# Side-chain swaps in a minibinder against ribosomal protein uS4

The starting design is a minibinder of 91 residues that lays three helices against a mostly helical surface of its target, small ribosomal subunit protein uS4.

Target sequence: MESKYVLAKIRKSARELLTLDDKDPRRLFGGSALLRRLVRVGVLPEDRMKLDFVLGLKIEDFLERRLQTQVFKLGLARSIHHARVLIRQRHIRVRKQMVNCPGFMVRLDSGKHIEYSTTSPYGCGRPGRVKRKKERKAQGGDDENGSDEE

Starting design: SNMTPEEVMDALKRSLASKNRSVERQKETIKRIRAAKAAGDKEEEAAANALFDRLQARAQADVQEIYRLLDIADPDEELYNRLYFAVISNQ

The two are predicted to dock like this:
Amino acid sequence: MESKYVLAKIRKSARELLTLDDKDPRRLFGGSALLRRLVRVGVLPEDRMKLDFVLGLKIEDFLERRLQTQVFKLGLARSIHHARVLIRQRHIRVRKQMVNCPGFMVRLDSGKHIEYSTTSPYGCGRPGRVKRKKERKAQGGDDENGSDEE
Amino acid sequence: SNMTPEEVMDALKRSLASKNRSVERQKETIKRIRAAKAAGDKEEEAAANALFDRLQARAQADVQEIYRLLDIADPDEELYNRLYFAVISNQ
């Protein structure tokens, strides 16, 4: 599900639960399940596991969990926009699966499994020989001298 | 697009503020829904639920506008980064 619709669904669920009596079993069990899911996704911190905080979740909480944001924060990209380019060009994997959607929602337990694809020139894998040849030609002028200062 | 970078940034800030206002009103509306239920006031309960739904639609439209502005900025690395961090740093 795209991140831009997740907030709407969460708010609908929160209204139903928050309008129940505080001791209603549906609120207690349904609320706990919703809160655990939000914590696992990473949009709700563990120290704020109360339904009151669910309506207060903001778009920035969800943008934080987008693959492009996580790629940037891990240092794989120089900027958020650069992360979008890398992802769209199929250079990024999550749990060994290539992901080309910058808006992919990364769960907390998946964040440490974000890496360059084995076929990416930036990763450990080897690109095809034609791709390496193109890349070397593009860098030829930059590699000619030992000066790296400019 | 026909929008300048400044116009895009201003529109983003307006949508963020509008979304935040709608969410705060939704919190107040939950209190109305609970009170109406406790009093057995079905007309007030229906009115409060309808208001919640209108505020949710407004907030969702603001979210969609934020994403639209990000898409407009996508060809411009600097503008995109500015917009994205403006959203993330919004208080």

The binder's first helix reaches from target Ile59 to Asp22. Its second follows the target helix bearing Lys4, Arg11 and Arg15, and its third lies across target Leu63, Gln68, Ile80 and His81. All structures and binding outcomes here come from a predictive model, and none is measured. Each mutant is compared with the template, meaning the best design so far.

## D53N

Does binder Asp53 need its charge? Predicted binding is about the same with D53N, so the template stays. The salt bridge to target Arg15 becomes a hydrogen bond, and binder Arg34 and Gln56 lose hydrogen bonds to the target backbone. A neutral polar partner seems enough for this arginine.

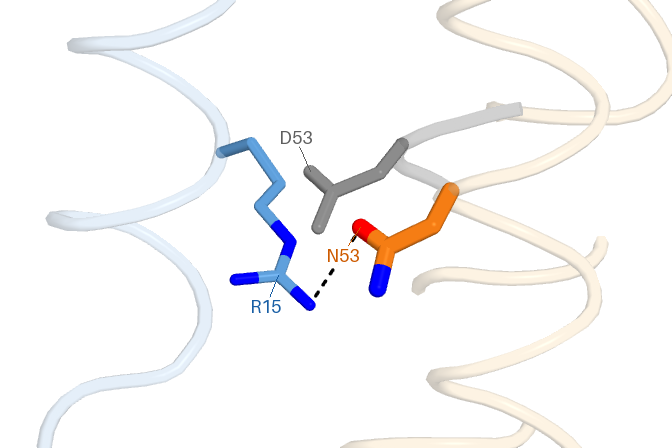
D53N beside target Arg15, with the old side chain gray, the new one orange and the target blue. In every panel, a dashed line is a polar contact in that particular model; the discussion ignores those that don't recur across predictions.

## Y67D/Y80D

What if two binder tyrosines become aspartates? Y67D/Y80D is far less likely to bind, by the model. In the template, Tyr67 rests on target Lys4, Ile59 and Leu63, and Tyr80 on target Ile80, His81 and Arg84. The mutant cannot be placed reliably, plausibly because short, charged groups cannot replace broad rings.

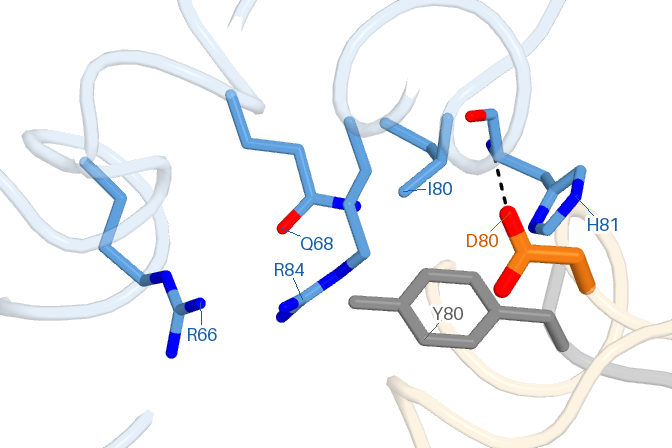
Y80D with target Arg66, Gln68, Ile80, His81 and Arg84.

## Q60L/E77H

How do leucine and histidine fare in place of binder Gln60 and Glu77? Q60L/E77H is predicted to weaken binding greatly. Leucine cannot keep the glutamine's hydrogen bond to the backbone of target Lys4, and only grazes Ala8. Histidine still meets target His81 but loses the salt bridge to Arg78 and the hydrogen bond to Ser79. Either swap could be responsible.

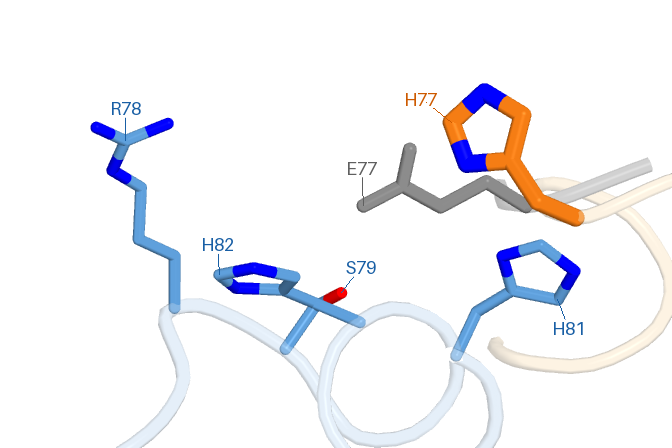
E77H with target Arg78, Ser79, His81 and His82.

## N49E/D53Y

Can the acid facing target Arg15 move one turn along the binder helix? N49E/D53Y is computed to be strongly unfavorable. Glu49 does take over the salt bridge, and Tyr53 lies against target Arg11, Lys12 and Arg15. However, binder Ile30, Gln56 and Asp74 all lose contacts, suggesting that fitting the new pair disturbs the wider interface.

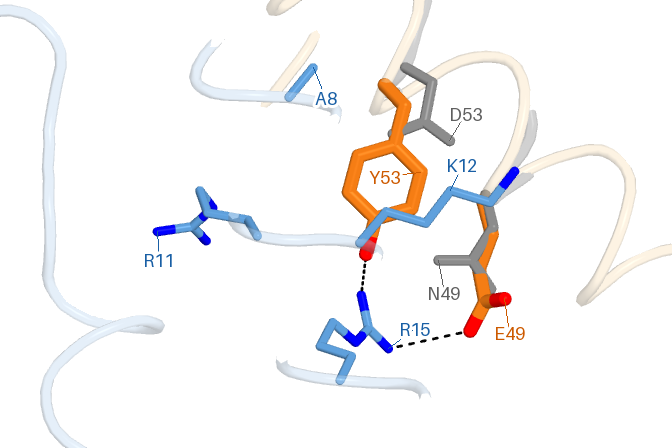
N49E/D53Y near target Ala8, Arg11, Lys12 and Arg15, with the old binder laid onto the new pose.

## R34K/E77D

Is keeping each charge enough? R34K/E77D is predicted to bind more weakly. Binder Arg34 forms a salt bridge with target Asp22 and hydrogen-bonds to the backbone of Leu18 and Leu20, whereas lysine just leans on target Thr19. The shorter binder Asp77 loses the salt bridge to target Arg78. Reach and shape appear to matter as well as charge.

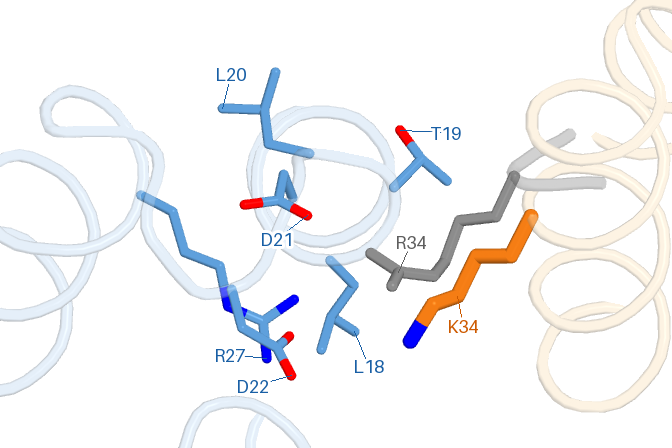
R34K with target Leu18, Thr19, Leu20, Asp22 and Arg27.

## F52Y/I88L

What comes of adding a hydroxyl at one site and moving a branch at another? F52Y/I88L is predicted to strengthen binding and becomes the template. Binder Tyr52 sits against target Arg15, as phenylalanine does. Leu88 keeps the contact with target Leu63 and extends to Glu64 and Thr69, while hydrogen bonds shift elsewhere. Broader packing may explain the gain, though neither swap is tested alone.

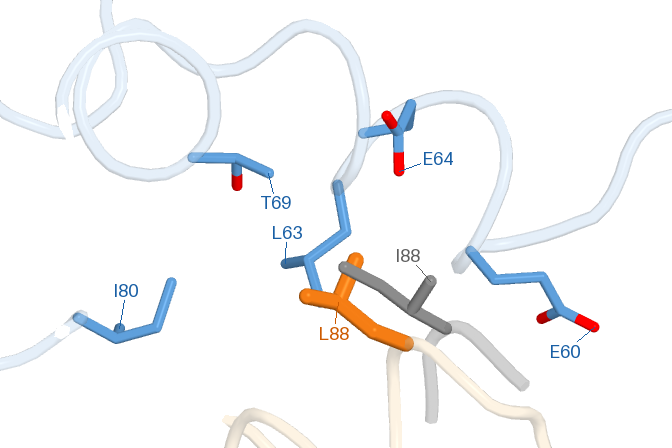
I88L with target Glu60, Leu63, Glu64, Thr69 and Ile80.

## Y80R/N81S

Can arginine and serine stand in for binder Tyr80 and Asn81? By the model, Y80R/N81S is much less likely to bind. In the template, the tyrosine hydrogen-bonds to target Gln68 and lies against Arg84, while the asparagine bonds to the backbone of target His81. No dependable arrangement emerges for the mutant. Repulsion between the new arginine and target Arg84 is one possible cause.

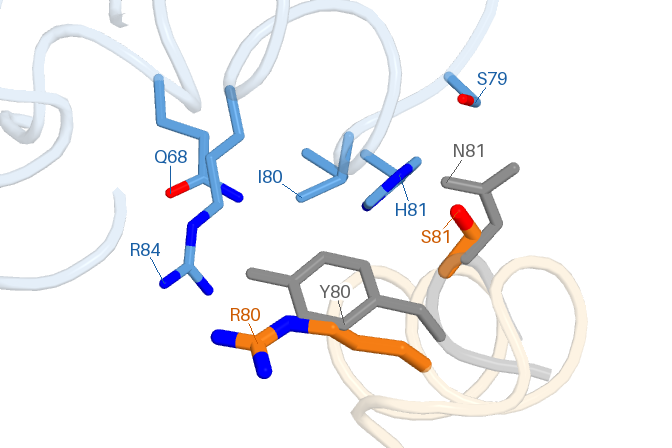
Y80R/N81S with target Gln68, Ser79, Ile80, His81 and Arg84.

## N81D/Y84R

And what about an acid and a base on that same helix? N81D/Y84R is predicted to bind far more weakly. Binder Arg84 gains a salt bridge to target Glu64 but gives up the tyrosine's packing on Leu63, Gln68 and Ile80 and its hydrogen bonds to Arg66 and Thr69. Binder Asp81 finds no lasting partner. The new charge pair seems poor compensation.

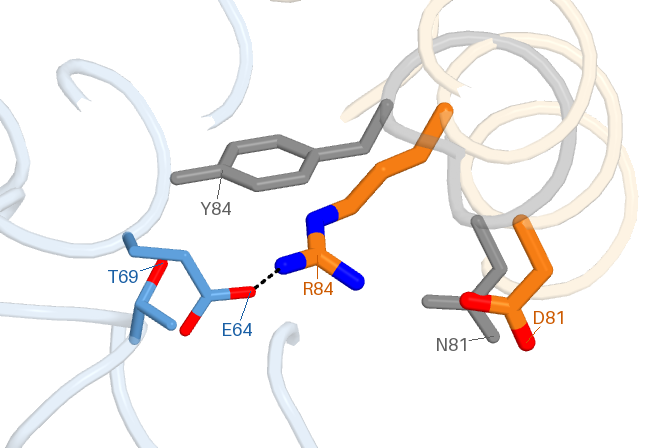
N81D/Y84R near target Glu64 and Thr69, with the old binder laid onto the new pose.

## D53N with Tyr52 and Leu88

Does binder Asp53's charge matter now that its neighbor is tyrosine? D53N leaves predicted binding essentially unchanged and is not kept. Again a hydrogen bond replaces the salt bridge to target Arg15, this time with no losses elsewhere.

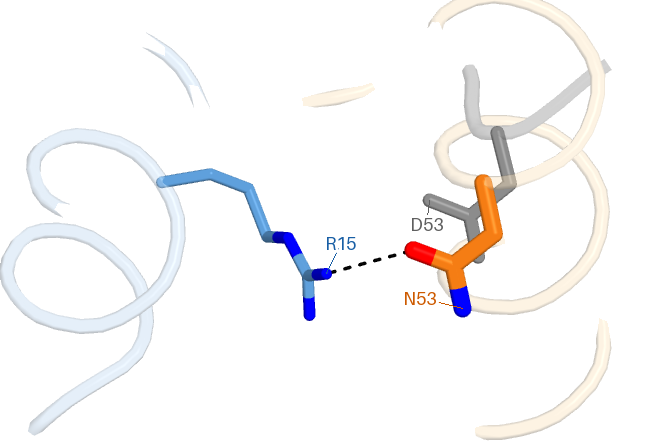
D53N beside target Arg15.

## Q26R/D53P

What happens with arginine in the binder's first helix and proline in its second? The model finds Q26R/D53P highly unfavorable. The template's Gln26 hydrogen-bonds to target Arg11 and its Asp53 pairs with Arg15, but the mutant's placement is uncertain. Proline tends to break helices, and the added arginine may repel target Arg11, so either could contribute.

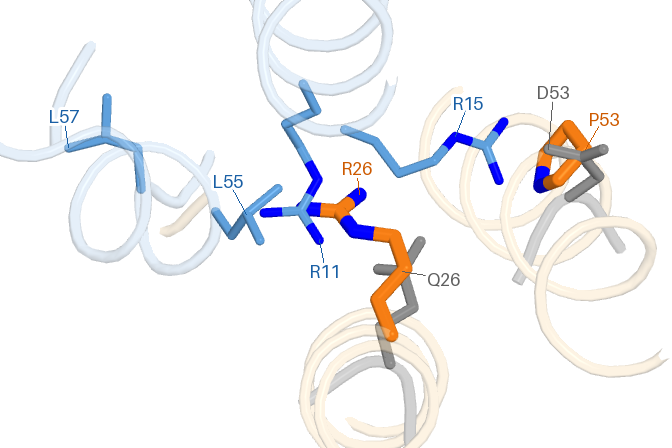
Q26R/D53P laid onto the earlier design's pose, near target Arg11, Arg15, Leu55 and Leu57.

## V63L

Would a larger hydrophobic residue change anything at binder position 63? V63L is about as likely to bind as the template, by the model, and valine stays. Valine only brushes target Lys4 and Ile59, while leucine settles against Leu7 and Ile59. The contacts do not explain why this fuller packing brings no gain.

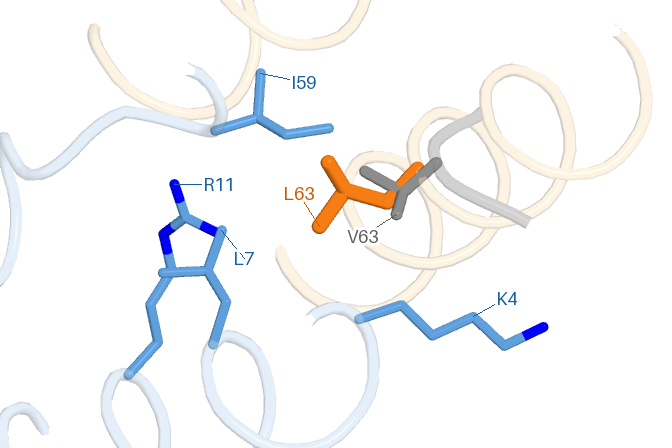
V63L with target Lys4, Leu7, Arg11 and Ile59.

## Q26W/Y80T

What if the binder gains a ring in one place and loses one in another? Q26W/Y80T is predicted to weaken binding sharply. The template's Gln26 bonds to target Arg11 and its Tyr80 covers target Gln68, Ile80, His81 and Arg84, whereas the mutant has no trustworthy fit. Every mutant lacking Tyr80 fares this way, which suggests that the ring matters, although a second swap is always present.

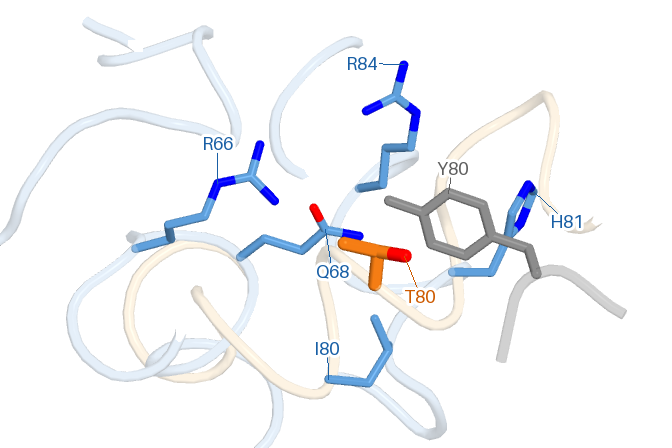
Y80T laid onto the earlier design's pose, near target Arg66, Gln68, Ile80, His81 and Arg84.

## K19E

What does reversing the charge of binder Lys19 do? K19E is predicted to bind far more tightly, and it is the new template. Lysine merely rests on target Ile59. Glutamate keeps that contact, hydrogen-bonds to the Ile59 backbone, lies against Lys58 and forms a salt bridge with Arg11. Binder Asn20 and Val23 also engage target Lys58. Taking a positive charge out of this basic patch probably helps, even though the new acid sits near target Glu60.

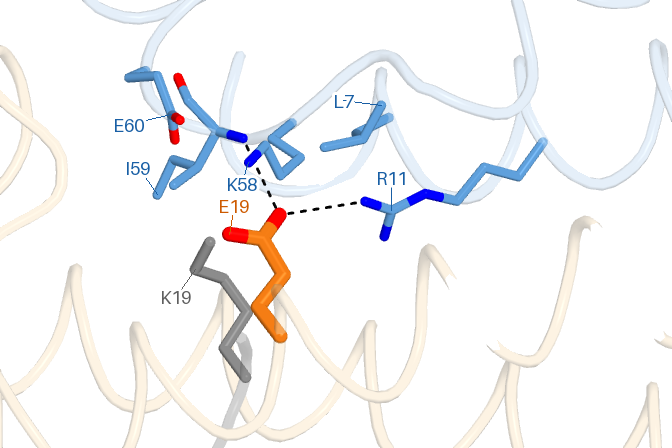
K19E with target Leu7, Arg11, Lys58, Ile59 and Glu60.

## K27I

Does it matter whether binder position 27 is charged or hydrophobic? K27I is computed to be roughly neutral, so lysine remains. Both side chains lie against target Leu55, and binder Val63 loses touch with target Lys4. The lysine's carbon chain may already supply the packing that isoleucine offers.

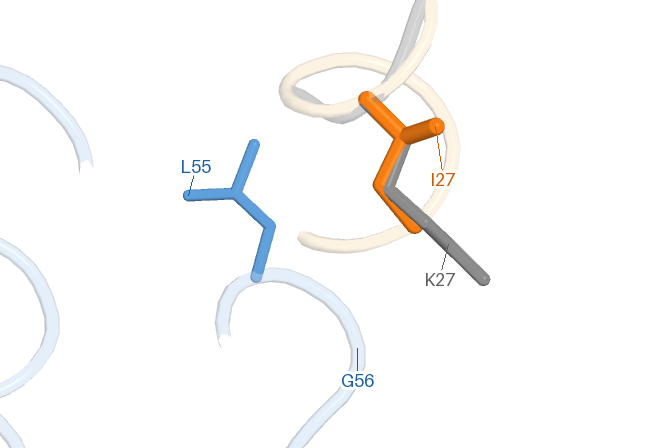
K27I with target Leu55 and Gly56.

## N20D/Q56N

How about a second acid beside binder Glu19, together with a shorter amide at position 56? N20D/Q56N is more likely to bind, by the model, and both swaps are carried forward. Asp20 turns a hydrogen bond with target Lys58 into a salt bridge, despite nearby target Glu60. Asn56 leaves target Lys12 to meet Arg11 and hydrogen-bond to the Ala8 backbone. Binder Tyr52 also gains a bond to the backbone of target Arg11. The benefit could come from either swap or both.

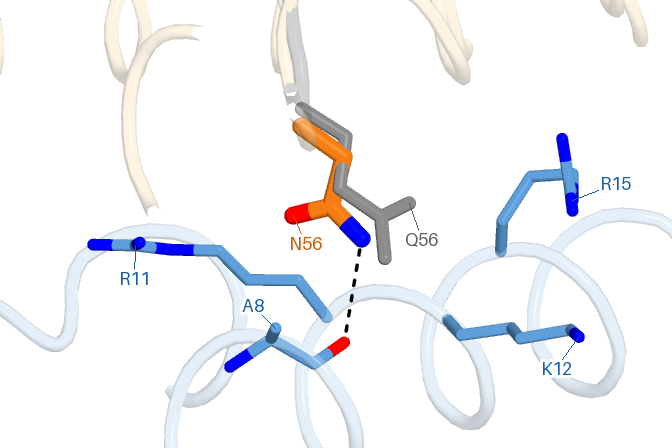
Q56N with target Ala8, Arg11, Lys12 and Arg15.

## D53E

Does the length of the acid at binder position 53 count? D53E makes little difference to predicted binding, and the template keeps aspartate. Both acids form the salt bridge with target Arg15, whose flexible side chain can presumably adjust to either.

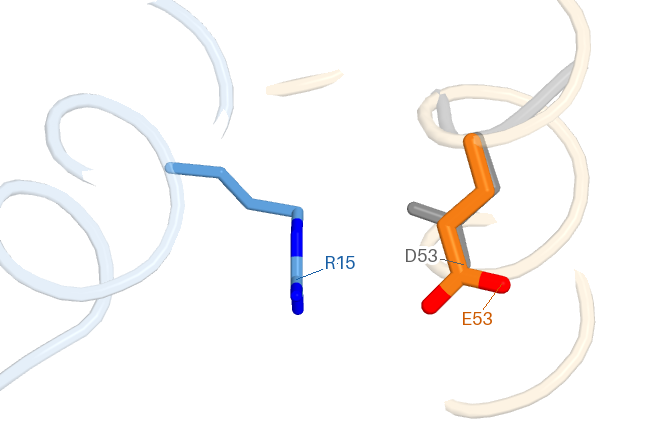
D53E beside target Arg15.

## E19Y

Can tyrosine do the job of binder Glu19? E19Y is predicted to weaken binding. The ring touches target Ile59 and hydrogen-bonds to Arg11, but the salt bridge and the bond to the Ile59 backbone disappear. Binder positions 19, 20 and 23 all lose contacts with target Lys58, so the bulky ring may be unsettling its neighbors.

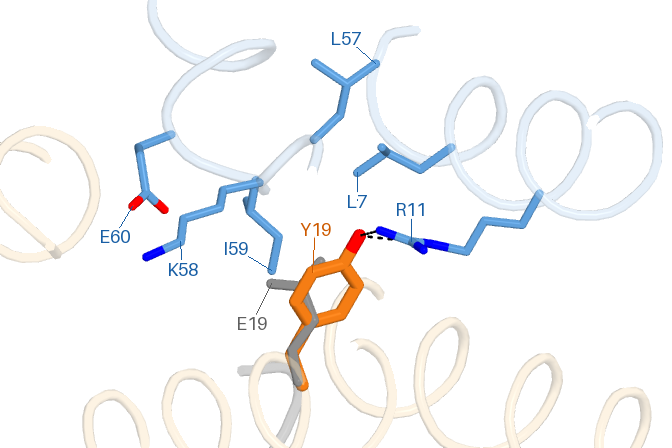
E19Y with target Leu7, Arg11, Leu57, Lys58, Ile59 and Glu60.

## E19N/K27I

What about a small neutral residue there, paired with isoleucine at binder position 27? E19N/K27I is predicted to bind about as well as the template, which stays. Asn19 scarcely reaches target Lys58, and Ile27 rests on target Leu55 as lysine does. The salt bridge to target Arg11 vanishes without evident cost, while binder Asp20 keeps its own. Since K27I alone is neutral on an earlier template, the K19E gain may owe more to removing lysine than to adding an acid.

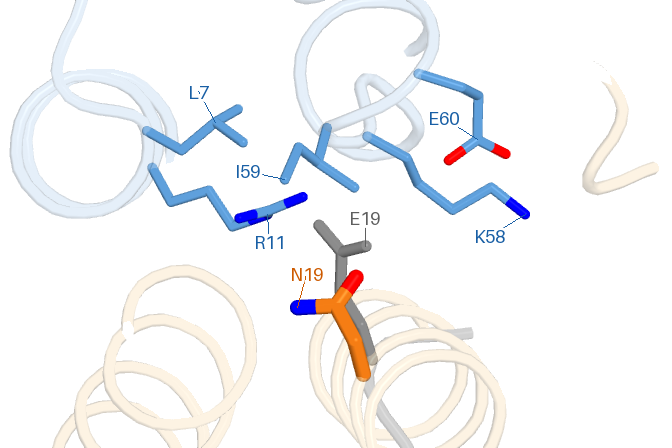
E19N with target Leu7, Arg11, Lys58, Ile59 and Glu60.

## What uS4 wants from a binder

The best design of the series carries K19E/N20D/F52Y/Q56N/I88L. It is predicted to bind far more tightly than the start, and its interface is modelled with confidence.

Final design: SNMTPEEVMDALKRSLASEDRSVERQKETIKRIRAAKAAGDKEEEAAANALYDRLNARAQADVQEIYRLLDIADPDEELYNRLYFAVLSNQ

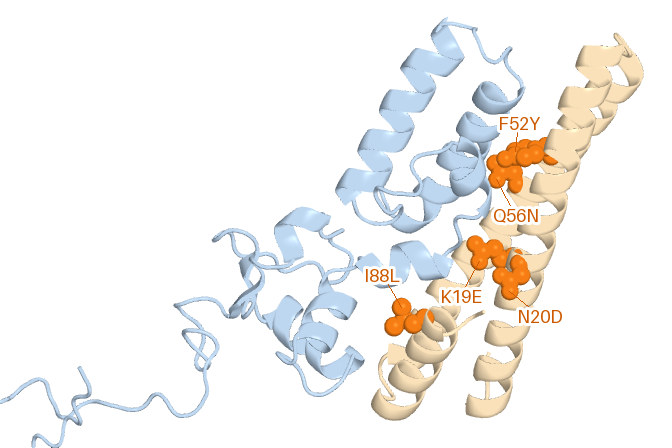
The final complex, with the target pale blue, the binder pale orange and side chains that differ from the start as orange spheres.

On the binder's first helix, the predictions favor acidic or small polar side chains facing target Arg11 and Lys58: glutamate or asparagine at position 19 rather than lysine or tyrosine, with aspartate at 20. Arginine appears to suit position 34, where it reaches target Asp22 and the nearby backbone.

On the second helix, they favor a modest polar partner for target Arg15, with aspartate, asparagine and glutamate serving alike at position 53. Binder Tyr52, Asn56 and Gln60 hydrogen-bond to the target backbone, and Tyr67 covers target Ile59 and Leu63. On the third, the preferred set is tyrosine at 80 and 84 around target Gln68 and Ile80, supported by binder Glu77, Asn81 and Leu88. Most of these preferences rest on paired swaps, so each residue's share is uncertain.

Greater hydrophobicity at binder position 27 or 63 brings no computed gain. The predictions favor avoiding combinations that replace the interface tyrosines with charged or small residues, shorten Arg34 and Glu77, or put proline or a bulky ring at position 53, even when a new salt bridge comes with the change.